# Nanobody variants against a gamma-butyrobetaine hydroxylase-like protein

The target was a gamma-butyrobetaine hydroxylase-like N-terminal domain-containing protein from Nitrospirota.

Target sequence: MAEIVLEPKDMSWIDKGVLGIEWNDGHRGVYPVRYLRQQCPCAACVDEWTGERRLKADEVPLLIMLQDIESVGRYALQFKWSDGHDTGIYSYQLLRRLCQCDLCQPIKPTQPRSRKLL

Starting nanobody, numbered sequentially: QVQLQESGGGLVQPGSSLRLSCAASGFSIDEYYMHWVRQAPGKGPEWVSSIIRGSNIRNYATSVKGRFSISRDNPSKTLYLQMNSLRPEDSAVYYCAASSNFLLYGDVDEIDYRGQGTQVTVSS

Computed backbone of the complex, before any changes:
């Protein structure tokens, strides 16, 4: 293995039901656990051929809890959920993309540049 | 037979550092979630820090984050807790612990094994 891959350094609760992951790139990722469950990448939740989400967002319980975390090799985490679901393997690249902090949720500009005429 | 033995505690002044060690025998420490738990006199046990089995991913209680660092050395079967900037409220018996599940919510009732503890006293 010659490549350095993105890795989590630390995990902590930011708030009840909000997982924090500090990445080795210095980014602090923010992950509401219900959102993580809704984004499960396994074949029961996502059609692997079409990429369409099989799991509907409202099918995830409002009070879903994360029950356990296991590492998978050096590239992914597997989560166990209070609804009994445990088949999702979240690559570190996927987790980094799923971050819900303000920086990862871009704010679009609303002011057109053409108004500076005259 | 699973055994955990802590060492490195002592009496220190506020702002000091200590390094706790935990020698494990009878199992491989990378096959369990490893933890530090502390208990002050007359208080319930408090989860301090964990390391996820098979990885270097760590978790800390908010009261110690940024001051404490958990690590392990799998060949020597040793878990460490580096404690910096110690405060009087850190005074407790510190236990090394192992579990089959990650203690996501700091629930010390899910610990399978723990040692006898080492006393840390932070006093001026």
């Amino acid at each position: 293995m010659a490549e350095i891959v993105l890795e989590p350094k630390d995990m902590s609760w930011i708030d009840k039901g909000v997982l924090g992951i500090e990445w080795n790139d210095g980014h602090r990722g923010v992950y509401p656990v219900r959102y993580l469950r809704q984004q499960c990448p396994c074949a029961a939740c996502v059609d692997e051929w079409t990429g369409e989400r099989r799991l509907k967002a409202d099918e995830v319980p409002l009070l879903i809890m994360l029950q356990d975390i296991e590492s998978v090799g050096r590239y992914a985490l597997q989560f166990k959920w209070s609804d009994g679901h445990d088949t999702g393997i979240y690559s570190y690249q996927l987790l980094r993309r799923l971050c819900q902090c303000d920086l990862c949720q871009p704010i679009k500009p609303t002011q057109p540049r053409s108004r500076k005429l005259l | 037979q699973v055994q955990l033995q802590e060492s490195g505690g002592g009496l220190v002044q506020p702002g000091s550092s200590l390094r706790l060690s935990c020698a494990a025998s009878g199992f491989s420490i990378d096959e369990y979630y490893m933890h530090w738990v502390r208990q002050a006199p007359g208080k319930g046990p408090e989860w301090v820090s964990s390391i996820i089995r098979g990885s270097n991913i760590r978790n800390y209680a908010t009261s110690v984050k940024g001051r404490f660092s958990i690590s392990r050395d799998n060949p020597s079967k040793t878990l460490y807790l580096q404690m910096n900037s110690l405060r009087p409220e850190d005074s407790a018996v510190y236990y090394c612990a192992a579990s089959s599940n990650f203690l996501l919510y700091g629930d010390v009732d899910e610990i399978d094994y723990r040692g006898q503890g080492t006393q840390v006293t932070v006093s001026s």

All structures and binding effects described here came from computation rather than measurement.

## N59H

In the binder's CDR2, N59 rested against target M11. Changing it to histidine made the modelled interaction much stronger, and this variant became the template for further changes. H59 hydrogen-bonded to the M11 backbone and touched S12, while binder I52 gained contact with M11. The ring probably placed a polar group within reach of this target strand's backbone.

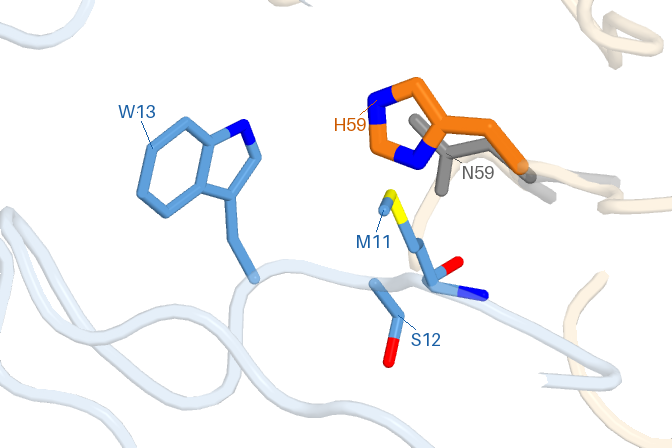
N59H beside target M11, S12 and W13, with the old side chain gray, the new one orange and target residues blue. These views use one predicted model apiece and draw its polar contacts as dashes; the description keeps to bonds found in a majority of the models.

## R53Q and I57V

In CDR2, R53 formed a salt bridge with target E70 and a backbone hydrogen bond to S71, while I57 lay against P8 and M11. The variant underperformed badly in silico and was discarded. No reliable complex was predicted, possibly because glutamine lacked the charge, valine lacked the reach, or both.

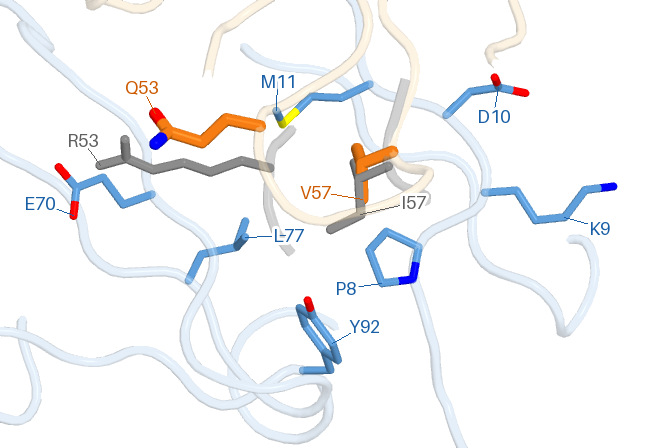
R53Q and I57V with target P8, M11, E70 and nearby residues.

## H59N and Y105G

H59, which bonded to the target M11 backbone, reverted to asparagine. Glycine replaced CDR3 Y105, which contacted target W13, M65 and L66 and bonded to the L66 backbone. Together, the changes were expected to reduce affinity sharply, and the binder's position became uncertain. Only Y105G separated this variant from the starting design, suggesting that the tyrosine helped anchor the binder.

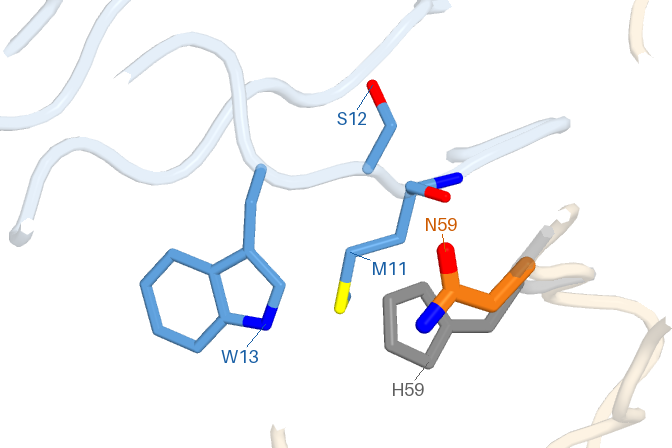
H59N near target M11, S12 and W13.

## H59V

Valine replaced binder H59, which engaged target M11 and S12. The modelled interaction became far weaker. V59 still touched M11, but its side chain could not hydrogen-bond, and binder L104 also lost its backbone bond to target W13. Nonpolar contact alone seemed a poor substitute for histidine.

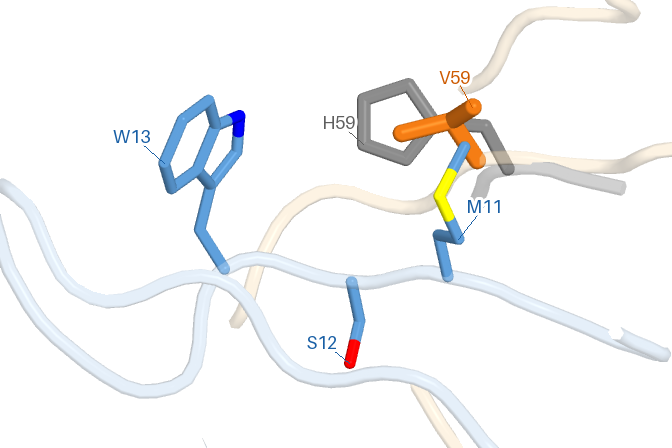
H59V alongside target M11, S12 and W13.

## I52F and R58T

In CDR2, I52 touched target M11, while R58 paired backbone to backbone with K9 and M11 and formed a salt bridge with D10. The variant outperformed the template in silico and replaced it. F52 spanned target M11, I69 and E70. T58 kept the backbone pairing and hydrogen-bonded to D10 and the K9 backbone. Binder K65 now formed a salt bridge with D10, and binder S55 bonded to target S71. Broader aromatic packing and threonine's short polar side chain may both have helped.

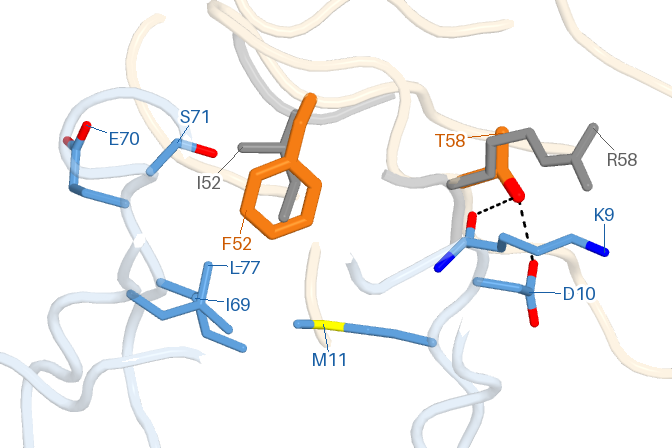
I52F and R58T among target residues including K9, D10, M11, I69 and E70.

## G54Q and I57Y

Larger side chains replaced CDR2 G54, which grazed target G73, and I57, which contacted P8, D10 and M11. The pair was expected to reduce affinity greatly, and no dependable binding mode emerged. Crowding at either position was a plausible cause.

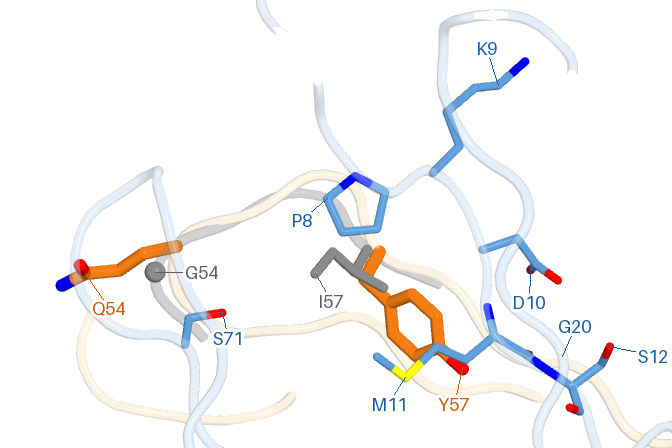
G54Q and I57Y overlaid on the template's pose, near target P8 to S12, G20 and S71.

## T58R and S100K

Binder T58, bonded to target K9, D10 and M11, reverted to arginine, while lysine replaced CDR3 S100, which had no persistent contact. The modelled interaction weakened. R58 regained its salt bridge with D10 as binder K65 lost its own, and binder F102 lost its backbone bond to target D68. K100 made no lasting contact, which pointed toward a preference for T58 without excluding an indirect effect of the lysine.

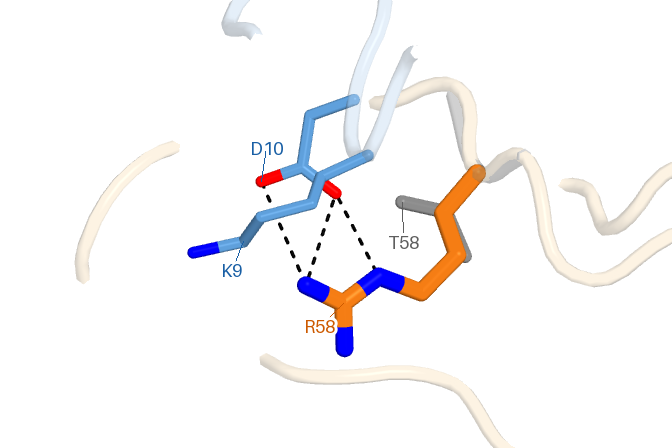
T58R next to target K9 and D10.

## T58V and L104H

Valine replaced binder T58 along target K9 to M11. Histidine replaced CDR3 L104, which nestled against target W13, L66 and I69 and bonded to W13 through its backbone. In silico, the variant underperformed by a wide margin and could not be placed reliably. Losing threonine's hydroxyl or adding polarity at a hydrophobic patch could each have been responsible.

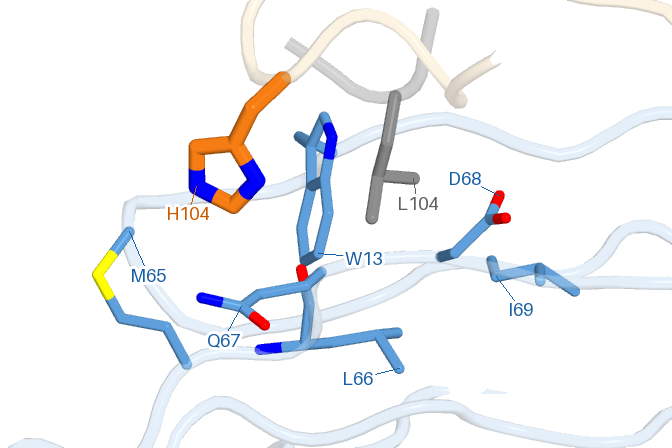
L104H with target W13 and M65 to I69.

## H59N and N101R

This variant changed binder H59, bonded to the target M11 backbone, and CDR3 N101, which only brushed target D68. It was expected to reduce affinity. R101 formed a salt bridge with D68, but N59 made only marginal contact with D10, M11 and S12. The new charge pair apparently did not offset the loss of histidine.

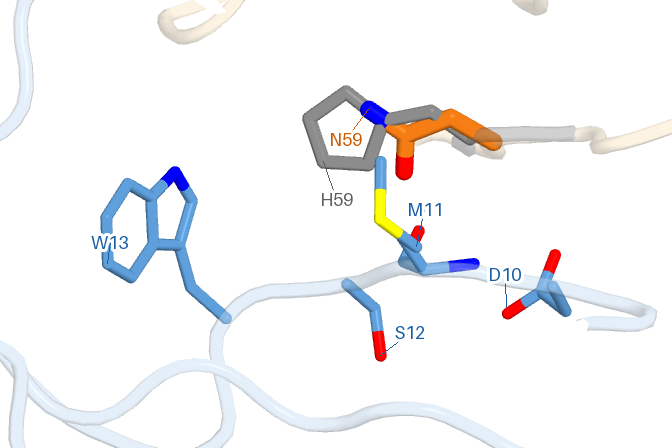
H59N beside target D10, M11, S12 and W13.

## N101R and L104S

In CDR3, arginine replaced N101 at the edge of target D68, and serine replaced L104 against W13, L66 and I69. The modelled interaction weakened drastically, leaving no well-defined complex. Since R101 had allowed a defined complex in the preceding variant, losing leucine's nonpolar bulk was the likelier cause.

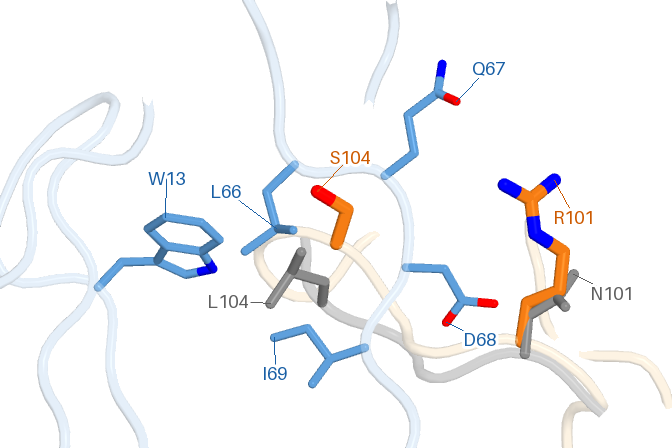
N101R and L104S near target W13 and L66 to I69.

## L104R

Binder L104, seated against target W13, L66 and I69, was changed on its own to arginine. This variant greatly underperformed in silico, with no reliable placement. Consistent with the histidine and serine variants, the patch appeared to need a hydrophobic partner.

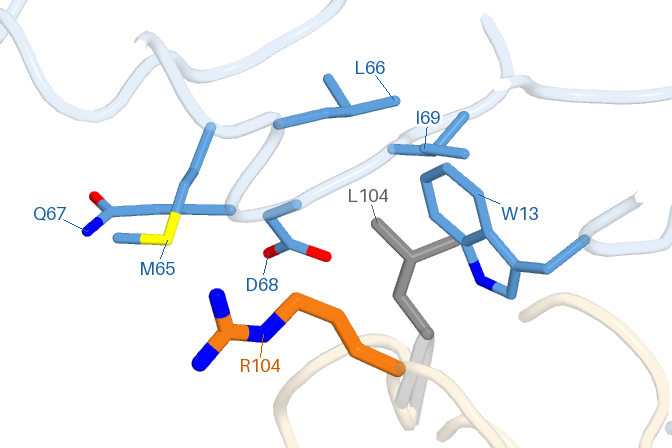
L104R alongside target W13 and M65 to I69.

## D30S

Serine replaced CDR1 D30, which had no sustained contact with the target. Predicted affinity was essentially unchanged, and the template was retained. S30 also stayed out of the interface, which probably explained the result, although binder Y105 lost its packing against target L66.

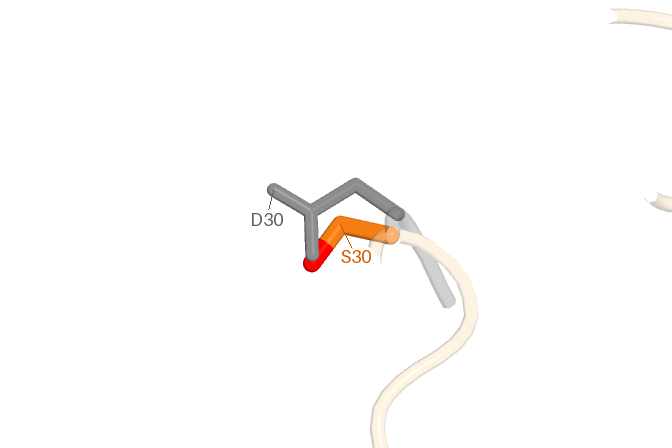
D30S, with no target residue close enough to be drawn.

## N101V and F102L

In CDR3, N101 lightly touched target D68, and F102 bonded to D68 through its backbone. The changes were expected to enhance affinity, and both entered the template. V101 packed against D68, while L102 kept the backbone bond and added contact with I69. These aliphatic side chains may have fitted the strand more closely, although binder I57 lost contact with target M11.

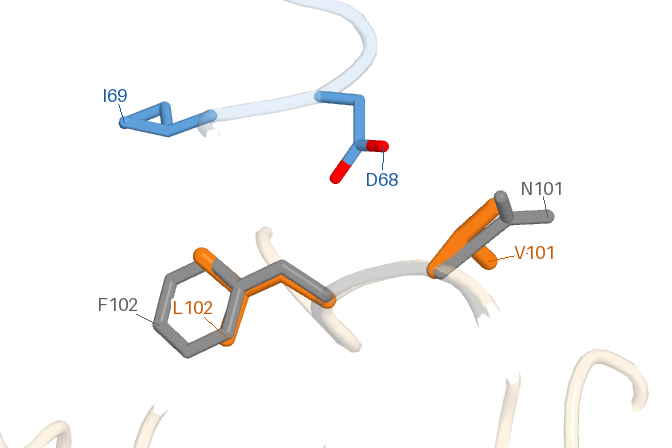
N101V and F102L beside target D68 and I69.

## I57Q

Glutamine replaced CDR2 I57, which lay against target P8 and D10. The modelled interaction became much weaker, and the binding geometry was unresolved. Taken with the valine and tyrosine variants, which carried other changes, this suggested a need for isoleucine's size and nonpolar character.

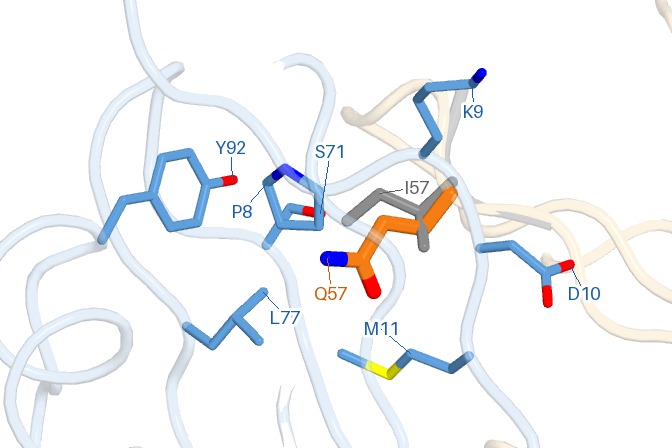
I57Q overlaid on the template's pose, near target P8 to M11, S71, L77 and Y92.

## T58N and H59I

Binder T58 hydrogen-bonded to target K9, D10 and M11, and H59 to the M11 backbone. With both changed, the variant underperformed heavily in silico. N58 kept bonds to D10 and M11 but not K9, and I59 merely packed against M11. Binder S55 also lost its bond to target S71. Added packing elsewhere apparently could not compensate for the thinner hydrogen-bond network.

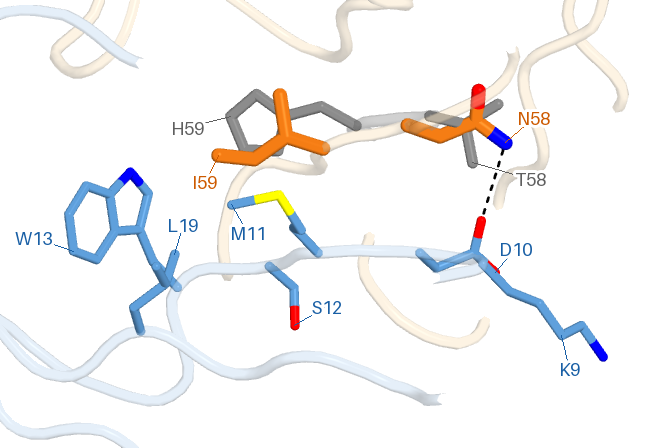
T58N and H59I with target K9 to W13 and L19.

## S55Y

CDR2 S55, hydrogen-bonded to target S71, became tyrosine. The change was expected to reduce affinity severely, and no trustworthy complex was obtained. The ring may have been too large for the space that serine occupied.

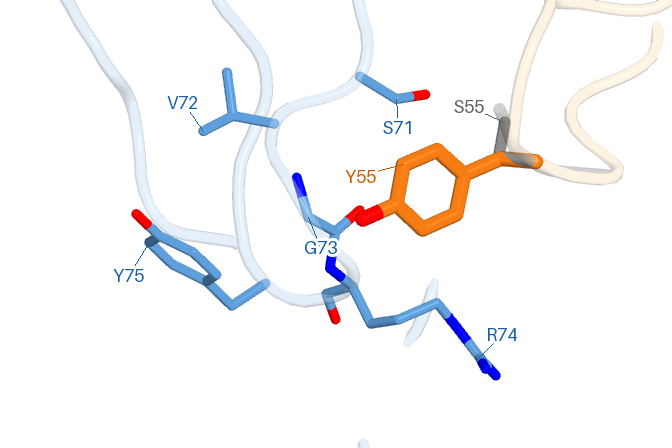
S55Y overlaid on the template's pose, beside target S71 to Y75.

## Y33I and R53N

CDR1 Y33 bonded to the backbone of target I69, and CDR2 R53 formed a salt bridge with target E70. Changing both left the modelled interaction far weaker and the binder's orientation uncertain. Isoleucine had no hydroxyl and asparagine no charge, so either loss could have mattered.

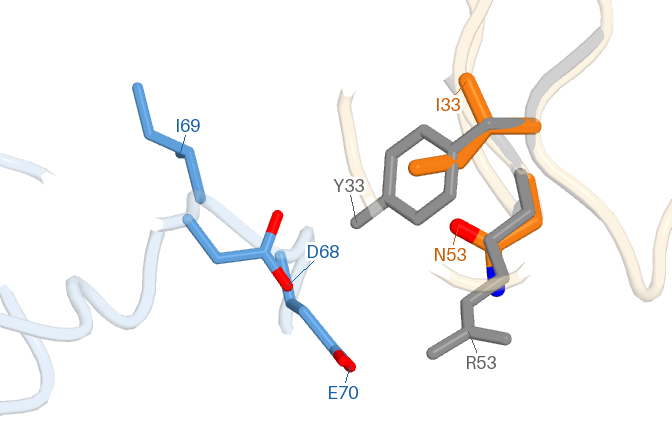
Y33I and R53N overlaid on the template's pose, near target D68, I69 and E70.

## R53T

Threonine replaced binder R53, the salt-bridge partner of target E70. The variant strongly underperformed in silico and had no settled binding mode. As with the glutamine and asparagine variants, losing the long, positively charged side chain was a likely reason.

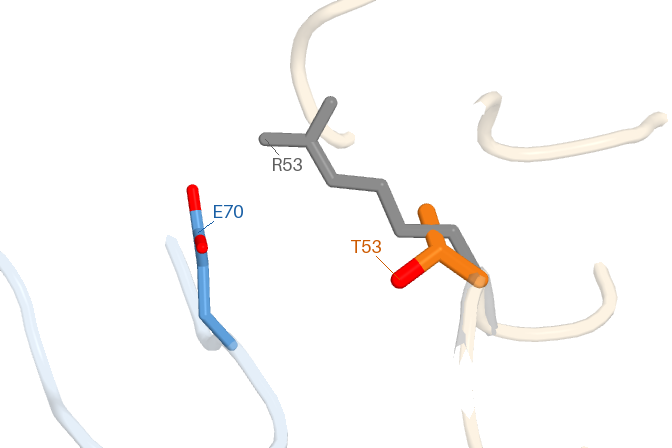
R53T next to target E70.

## The resulting design

The best design carried I52F, R58T, N59H, N101V and F102L. It far outperformed the starting nanobody in silico, and its interface was predicted with confidence.

Final sequence: QVQLQESGGGLVQPGSSLRLSCAASGFSIDEYYMHWVRQAPGKGPEWVSSIFRGSNITHYATSVKGRFSISRDNPSKTLYLQMNSLRPEDSAVYYCAASSVLLLYGDVDEIDYRGQGTQVTVSS

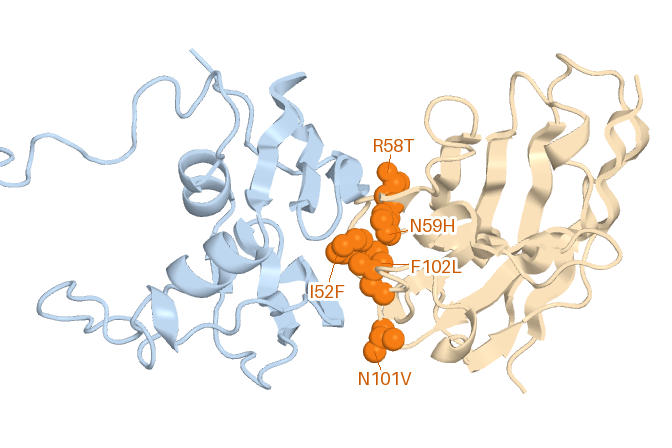
The final complex, with the target pale blue, the binder pale orange and side chains that differ from the start as orange spheres.

## What the predictions favored

Along target P8 to S12, the predictions favored a binder with nonpolar I57, backbone pairing and a small hydroxyl side chain at T58, and H59 bonding to the M11 backbone, supported by framework K65 opposite D10. Toward target I69 to S71, they favored aromatic F52, positively charged R53 and small, polar S55, with Y33 bonding to the I69 backbone. In CDR3, they favored aliphatic V101 and L102 against target D68 and I69, and hydrophobic L104 and Y105 around target W13 and L66. Support for binder positions 33, 52, 58, 101 and 102 came only from paired changes.

The predictions argued against polar or charged residues at 104, glycine at 105, neutral residues at 53, bulk at 55, and departures from I57 or H59.